Engineer: What is the target?

Analyst: A DUF2511 domain-containing protein from Flavobacteriales, possibly just one domain of it. The antibody Fv sits mainly on one of its loops and the start of the following helix. All structures and binding outcomes here are predictions, with no measurements behind them.

Engineer: The target sequence: MKTLYYSLLFLVFTVSCNSSSQHNVLKFTKLEYGEKWPFSVEEIEVYCSGYKEIYCKADNGKIYALNGSAKGASRNNPAISKIEEIWLDDPNWAGLKIPYGDFITKGLELCESK

The starting Fv, numbered sequentially along each chain: VH: QVQLQESGAELVRPGASVKLSCKASGYTFTSNRMNWVKQRPGQGLEWIGNINPSNGNTNYNQKFKDKATLTVDKSSNTAYIQLSSPTSEDSAVYYCTRVGEGYFYWGQGTTLTVSA VL: DIQLTQSPALMSASPGEKVTMTCSASSSVYRLYWYQQKPRSSPKPWIYLASNLVSGVPARFSGSGSGTSYSLTISSMEAEDAATYYCQQLSSVLITFGGGTKLELK

Folding the sequences together gives this model.
């Protein structure tokens, strides 16, 4: 079930990015980031869409808006889930979340390569 | 309501060890690190270190590692800073502070004066 | 170690003037705070997470920036805004403060 759903989302995603190989994603993993990993999922693929809108597709098959531009643009889009669903509490600073701004910074570089 | 109540002003002689306190209320004391900050007259803010009240683990600014010792008493919801061998350079206001939801809460500060 | 450099160290403004001060980080930071401090008072939280005003802070204040460059702006200076402003960052377990910008009424 999870593998089939992931395969279907992958096919839709690759069609959406059909304009060139420059519709690239950046893959980030919990293994790579260790204690700095901000999410309850183990892998995400970060991409830029629209005007400086940064999203990620997680290994749970869902898509999340990461920055304000993406959150604003996807406000009424039920296919875009809220990042709070997977965003971990900071074990060092109660009341705060583990920051994920690095993914936004790197995602914005993808916007610029277009 | 979160409150951090610091001990009263202290006047000490050089070399006389001193221990300042910060009593917390309005939240679960063990849920957040307590930070200590030094400010000398007319000068900026310096982070001294913090302590995790649940297990006693500390992190220090290297500048203060041999000067300050941070402790807690969980039964009284109180954090302490002890200053070893005070000199005139240790004359300052000492603040306790901890993060809340979004921003930090601060104690009112304790003035320490080290005089000959 | 992340260092925060505030500029200018000292500035003056007349009532009604726009004020802008900066906080530069030696490497990217993601949780940046601003404090207002008046003499003989503790630092007051002013702006958190770069751009959010603490409740009770006048709307003439704003914060902006990301990465290594942040600013605090007062759209129209008022006498009560004369104070020292500090930036602060929050890393994994460490805190760093900037050196401060002293804002005086002209």
């Amino acid at each position: 079930m999870k593998t089939l759903y992931y395969s279907l989302l992958f096919l839709v995603f690759t069609v959406s990015c059909n304009s060139s190989s420059q519709h690239n994603v950046l893959k980030f993993t919990k293994l790579e980031y260790g204690e700095k990993w901000p999410f309850s999922v183990e892998e995400i693929e970060v991409y830029c869409s629209g005007y400086k809108e940064i999203y990620c597709k997680a290994d749970n098959g869902k898509i999340y808006a990461l920055n304000g531009s993406a959150k604003g643009a996807s406000r009424n889009n039920p296919a875009i889930s809220k990042i709070e669903e997977i965003w971990l509490d900071d074990p060092n600073w109660a009341g705060l979340k583990i920051p994920y701004g690095d993914f936004i910074t790197k995602g914005l570089e993808l916007c610029e390569s277009k | 309501q979160v409150q951090l109540q610091e001990s009263g002003a202290e006047l000490v002689r050089p070399g006389a060890s001193v221990k300042l306190s910060c009593k917390a209320s309005g939240y679960t004391f063990t849920s957040n690190r307590m930070n200590w900050v030094k400010q000398r007259p007319g000068q900026g803010l310096e982070w001294i270190g913090n302590i995790n009240p649940s297990n006693g683990n500390t992190n220090y600014n290297q500048k203060f590692k041999d000067k300050a010792t941070l402790t807690v008493d969980k039964s009284s919801n109180t954090a302490y800073i002890q200053l070893s061998s005070p000199t005139s350079e240790d004359s300052a206001v000492y603040y306790c502070t901890r993060v809340g939801e979004g921003y930090f809460y601060w104690g009112q500060g304790t003035t320490l004066t080290v005089s000959a | 170690d992340i260092q925060l450099t505030q500029s200018p160290a000292l500035m003056s403004a007349s009532p009604g003037e726009k004020v802008t001060m900066t906080c530069s980080a030696s490497s990217s930071v993601y949780r940046l705070y601003w404090y207002q401090q008046k003499p003989r008072s503790s630092p007051k939280p002013w702006i958190y997470l770069a751009s959010n005003l603490v409740s009770g802070v006048p709307a003439r204040f704003s914060g902006s920036g990301s990465g290594t460059s942040y600013s605090l702006t007062i759209s129209s200076m008022e006498a009560e805004d004369a104070a020292t402003y500090y930036c602060q960052q929050l890393s994994s377990v460490l805190i760093t403060f900037g050196g401060g910008t002293k804002l005086e009424l002209k």

How do they meet?

Analyst: VH Asn35 and Val99 and VL Leu90 and Ile95 surround target Trp93. VL Arg31 forms a salt bridge with target Asp90, and VL Tyr30 lies against target Pro99, Gly101 and Asp102. Each trial is compared with the template, the best design so far.

Engineer: True or false: VL Tyr33Pro and the template bind about equally.

Analyst: False; the variant is predicted to bind far worse. This CDR-L1 tyrosine only grazes target Leu96, yet with proline there is no reliable pose. Proline removes both the ring and a backbone NH, which may disturb the antibody's own structure.

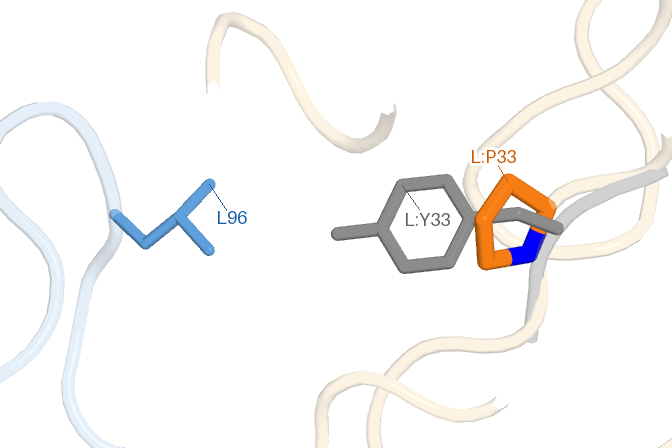
VL Tyr33Pro near target Leu96, with the old side chain gray, the new one orange and target residues blue. Throughout, dashed lines are the polar contacts of just the one model drawn; only those that persist from model to model count as bonds in the text.

Engineer: What's the outcome of VH Gly102Asp/VL Ser92Asn/VL Leu94Phe?

Analyst: A large predicted reduction, with no dependable pose. In the template, VL Ser92 hydrogen-bonds through its backbone to target Trp93, while VH Gly102 and VL Leu94 brush target Leu96 and Trp93, respectively. The larger side chains may crowd the loop, but none can be blamed individually.

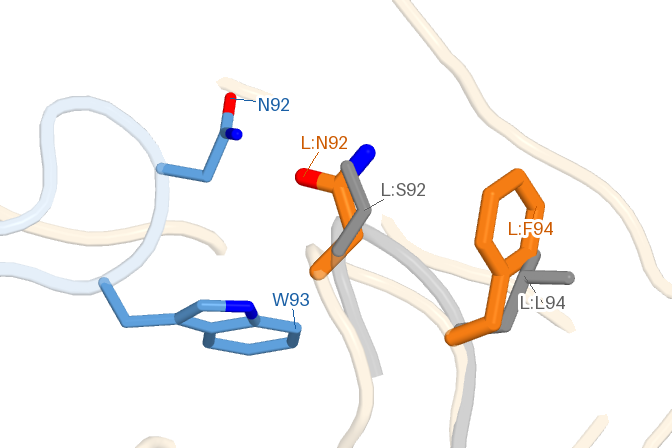
VL Ser92Asn and Leu94Phe beside target Asn92 and Trp93.

Engineer: Is VH Gly100Lys a gain or a loss?

Analyst: A loss, by the prediction. This CDR-H3 glycine lightly touches target Ala94, Gly95 and Leu96, and the lysine variant has no clear placement. The CDR may need glycine's flexibility.

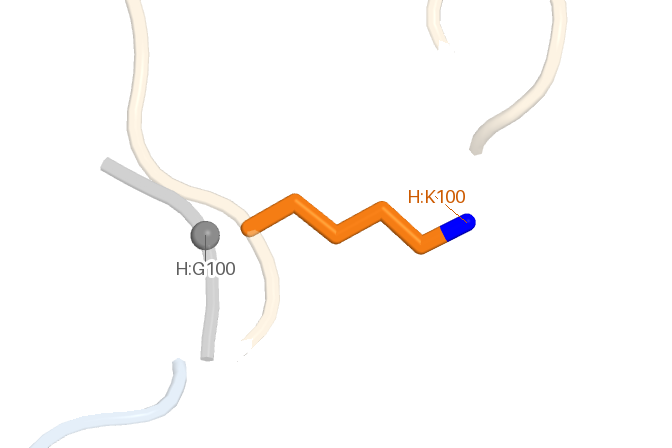
VH Gly100Lys, with no target residue close enough to draw.

Engineer: True or false: VL Leu90Gly leaves binding about the same.

Analyst: False; computed binding is far worse, and the pose becomes uncertain. This CDR-L3 leucine rests against target Trp93, so glycine probably removes a hydrophobic wall around that ring.

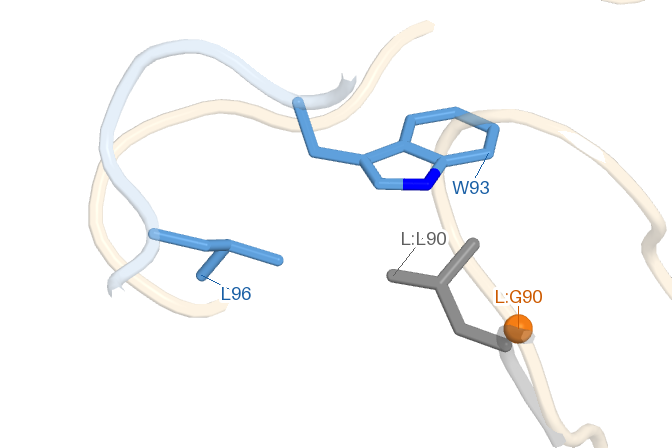
VL Leu90Gly with target Trp93 and Leu96.

Engineer: What does VL Tyr33Leu do?

Analyst: It reduces predicted binding and leaves no trustworthy pose. Losing a faint contact with target Leu96 hardly explains that. Leucine is hydrophobic but lacks the flat ring, which may support neighboring antibody residues.

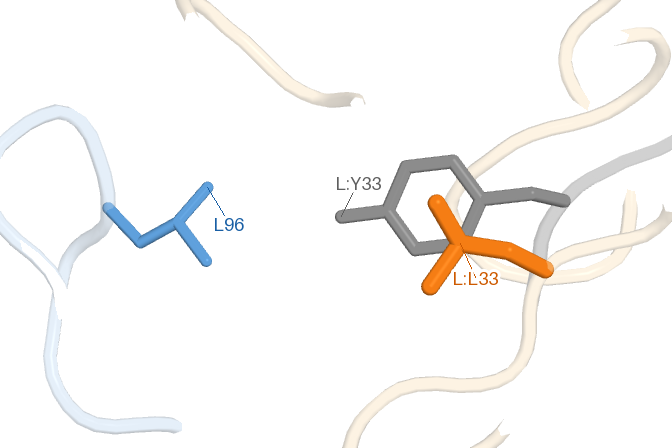
VL Tyr33Leu near target Leu96.

Engineer: Gain or loss for VH Asn35Trp?

Analyst: A predicted loss, without a settled pose. The small asparagine in CDR-H1 sits against target Trp93, and a second tryptophan probably competes for the same space.

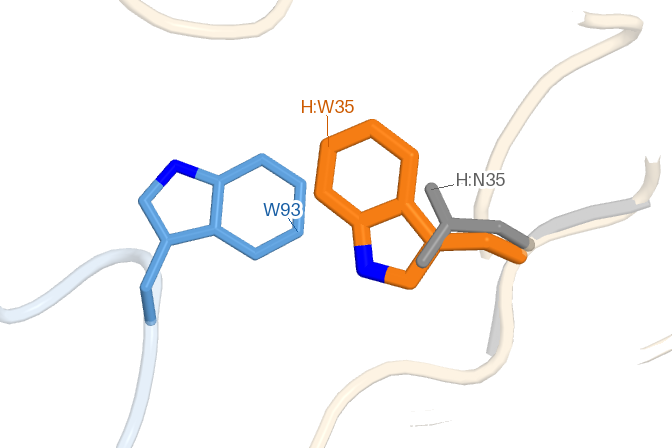
VH Asn35Trp beside target Trp93.

Engineer: True or false: VH Asn32Ser/VH Val99Phe/VL Tyr33Phe binds about as well as the template.

Analyst: False; it is predicted to bind better and becomes the template. In CDR-H3, VH Phe99 keeps valine's contacts with target Trp93 and Leu96 and adds Ala94. VH Ser32 loses asparagine's hydrogen bond to the target Ala94 backbone, VH Arg33 loses its bond to the target Asn92 backbone, and VL Phe33 keeps a ring but has no steady target contact. Fuller hydrophobic packing may outweigh those losses, though no swap is isolated.

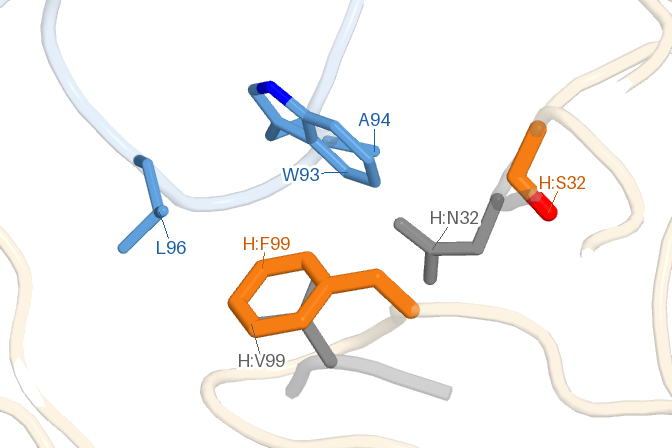
VH Val99Phe and Asn32Ser with target Trp93, Ala94 and Leu96.

Engineer: What's the outcome of VL Arg31Trp?

Analyst: A large reduction in modelled binding. Tryptophan keeps this CDR-L1 position's packing on target Leu96 and Pro99, but gives up the Asp90 salt bridge and a hydrogen bond to the Lys97 backbone. VH Arg33 gains contact with target Asn92, apparently too little to replace those polar bonds.

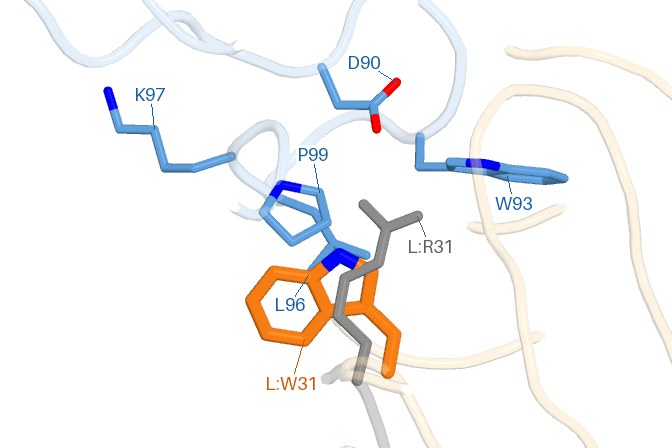
VL Arg31Trp among target Asp90, Leu96, Lys97 and Pro99.

Engineer: Is VL Leu49Arg a gain or a loss?

Analyst: A computed loss. The CDR-L2 leucine lies against target Leu96, whereas arginine finds no lasting contact. A charged side chain seems a poor partner for that nonpolar surface.

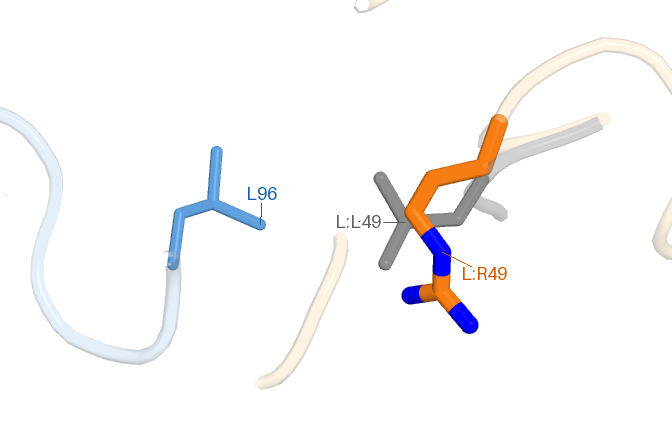
VL Leu49Arg near target Leu96.

Engineer: True or false: VL Tyr30Trp makes little difference.

Analyst: False; predicted binding is worse. Tyrosine covers target Pro99 and Gly101 and hydrogen-bonds to the Asp102 backbone. Tryptophan keeps Pro99 but trades the helix contacts for target Lys36, and VL Arg31 also slips off Pro99. The larger ring seems to fit the start of the helix less well.

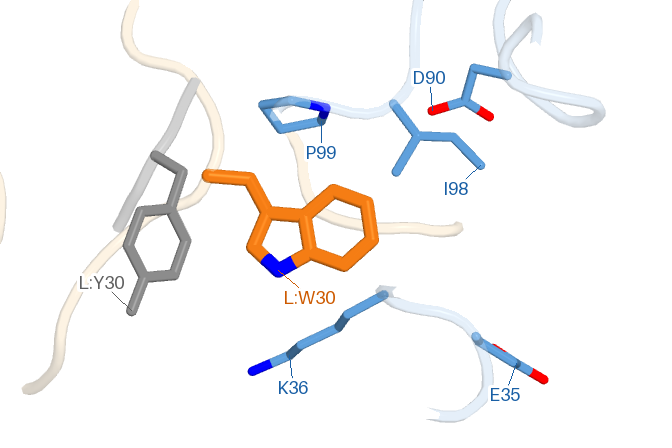
VL Tyr30Trp with target Glu35, Lys36, Asp90 and Pro99.

Engineer: What comes of VL Ser92Tyr?

Analyst: A predicted improvement, so it joins the template. This CDR-L3 serine makes backbone hydrogen bonds to target Asn92 and Trp93. Tyrosine keeps the one to Trp93 and reaches another target loop, packing against Glu35 and Lys36 and hydrogen-bonding to Glu35. That added reach probably outweighs losing the Asn92 bond and VL Ser91's backbone bond to target Trp93.

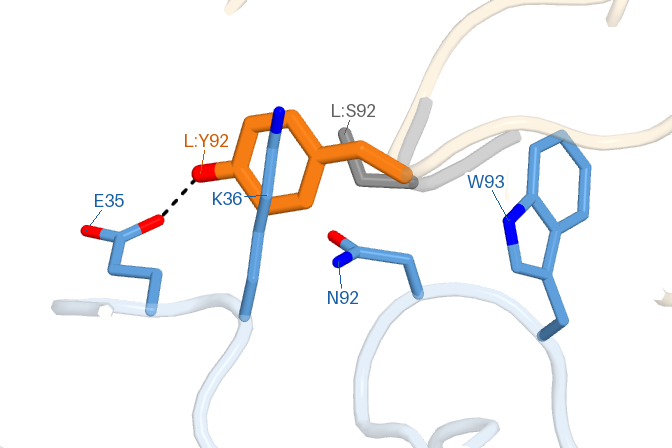
VL Ser92Tyr with target Glu35, Lys36, Asn92 and Trp93.

Engineer: Gain or loss for VH Phe99Met?

Analyst: A predicted gain, and it is carried forward. Methionine touches the same target residues, Trp93, Ala94 and Leu96, but its flexibility may let the loop settle closer to VH. VH Ser32 and Arg33 gain hydrogen bonds to the target Asn92 backbone, and Arg33 also packs against that residue. In exchange, VL Tyr30 loses its bond to target Asp102, and VL Ile95 eases away from target Trp93.

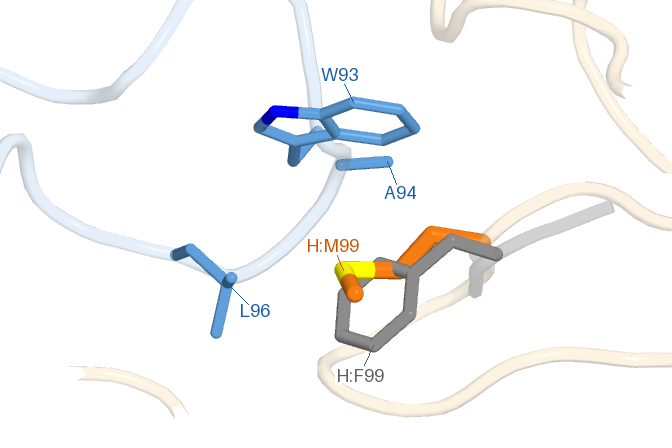
VH Phe99Met against target Trp93, Ala94 and Leu96.

Engineer: True or false: VH Asn50Lys/VL Phe33Glu/VL Ile95Val matches the template.

Analyst: False; it is expected to bind far worse and has no credible pose. VH Asn50 and VL Ile95 skim target Trp93, and VL Phe33 skims target Leu96. Two new charges beside hydrophobic residues could be costly, but the swaps cannot be separated.

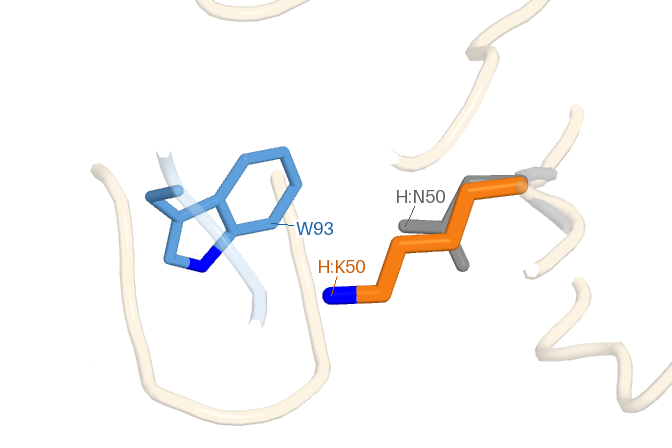
VH Asn50Lys near target Trp93.

Engineer: What's the outcome of VL Tyr30Arg/Tyr92Glu/Val93Pro?

Analyst: A large computed reduction, with the pose unresolved. The swaps remove the ring on target Gly101 and Asp102, the ring on target Glu35 and Lys36, and the valine against target Asn92. Glutamate might repel target Glu35 and proline might distort CDR-L3, but their shares are unknown.

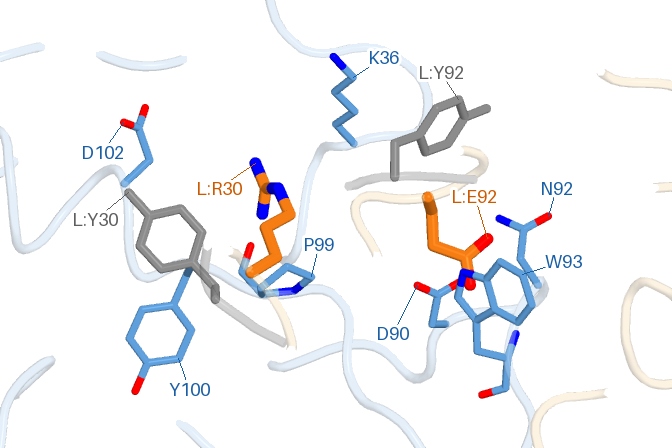
VL Tyr30Arg and Tyr92Glu with target Lys36, Asn92, Trp93, Pro99 and Asp102.

Engineer: Is VL Arg31Phe a gain or a loss?

Analyst: A modelled loss. Phenylalanine keeps target Pro99 and adds Leu96, and VL Tyr30 regains its bond to the target Asp102 backbone. The salt bridge to target Asp90 disappears, however, which seems to matter more.

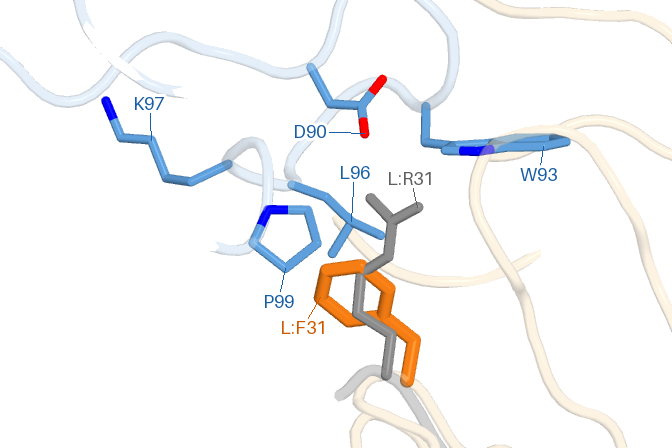
VL Arg31Phe among target Asp90, Leu96 and Pro99.

Engineer: True or false: VL Arg31Leu binds about like the template.

Analyst: False; the prediction is worse. Leucine also contacts target Leu96 and Pro99 without pairing with Asp90. Three hydrophobic replacements of different sizes all lose ground, which points to the missing charge.

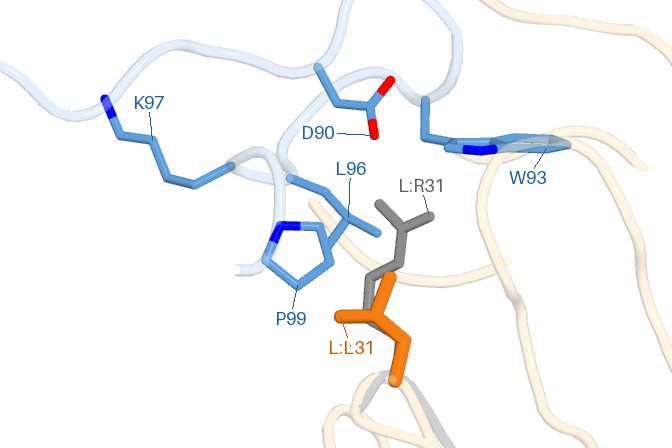
VL Arg31Leu among target Asp90, Leu96 and Pro99.

Engineer: What does VL Leu49Trp do?

Analyst: It sharply reduces predicted binding, and no convincing pose remains. Leucine fits against target Leu96, where tryptophan may be too bulky. Together with the arginine result, that suggests a compact nonpolar side chain suits this spot.

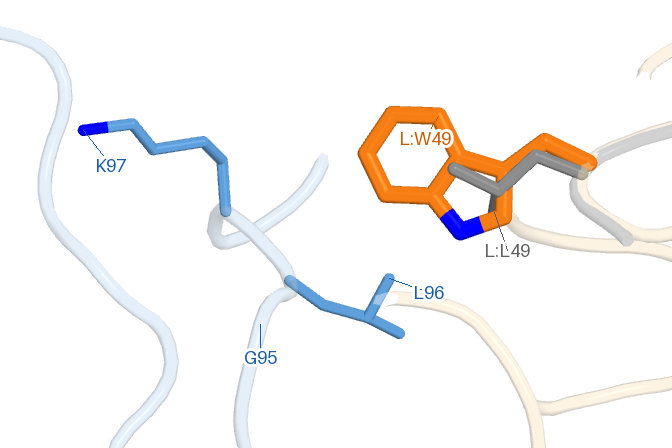
VL Leu49Trp beside target Gly95, Leu96 and Lys97.

Engineer: Which design is best overall?

Analyst: The one carrying VH Asn32Ser/VH Val99Met/VL Tyr33Phe/VL Ser92Tyr. It is predicted to bind far better than the start, with moderate confidence in its interface.

Its sequence: VH: QVQLQESGAELVRPGASVKLSCKASGYTFTSSRMNWVKQRPGQGLEWIGNINPSNGNTNYNQKFKDKATLTVDKSSNTAYIQLSSPTSEDSAVYYCTRMGEGYFYWGQGTTLTVSA VL: DIQLTQSPALMSASPGEKVTMTCSASSSVYRLFWYQQKPRSSPKPWIYLASNLVSGVPARFSGSGSGTSYSLTISSMEAEDAATYYCQQLSYVLITFGGGTKLELK

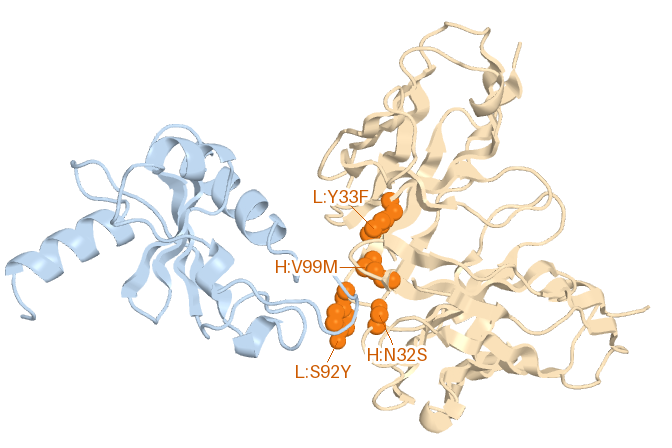
The final complex, with the target pale blue, the binder pale orange and side chains that differ from the start as orange spheres.

Engineer: What does this target want from a binder?

Analyst: The predictions favor a snug, largely hydrophobic enclosure for target Trp93 and Leu96. That means flexible methionine at VH 99, leucines at VL 49 and 90, and small Asn35 in VH, with VH Phe104 also against Trp93. Around it, VH Ser32 and Arg33 and the backbones of VH Glu101 and Gly102 hydrogen-bond to target Asn92 and Ala94.

They also favor arginine at VL 31 for target Asp90, tyrosine at VL 30 for the start of the helix, and tyrosine at VL 92 for target Glu35 and Lys36. An aromatic ring at VL 33 and glycine at VH 100 seem worth keeping despite their light contacts.

They disfavor trading the salt bridge for hydrophobic packing, stripping or crowding the wall around target Trp93, and placing charge or excess bulk beside target Leu96.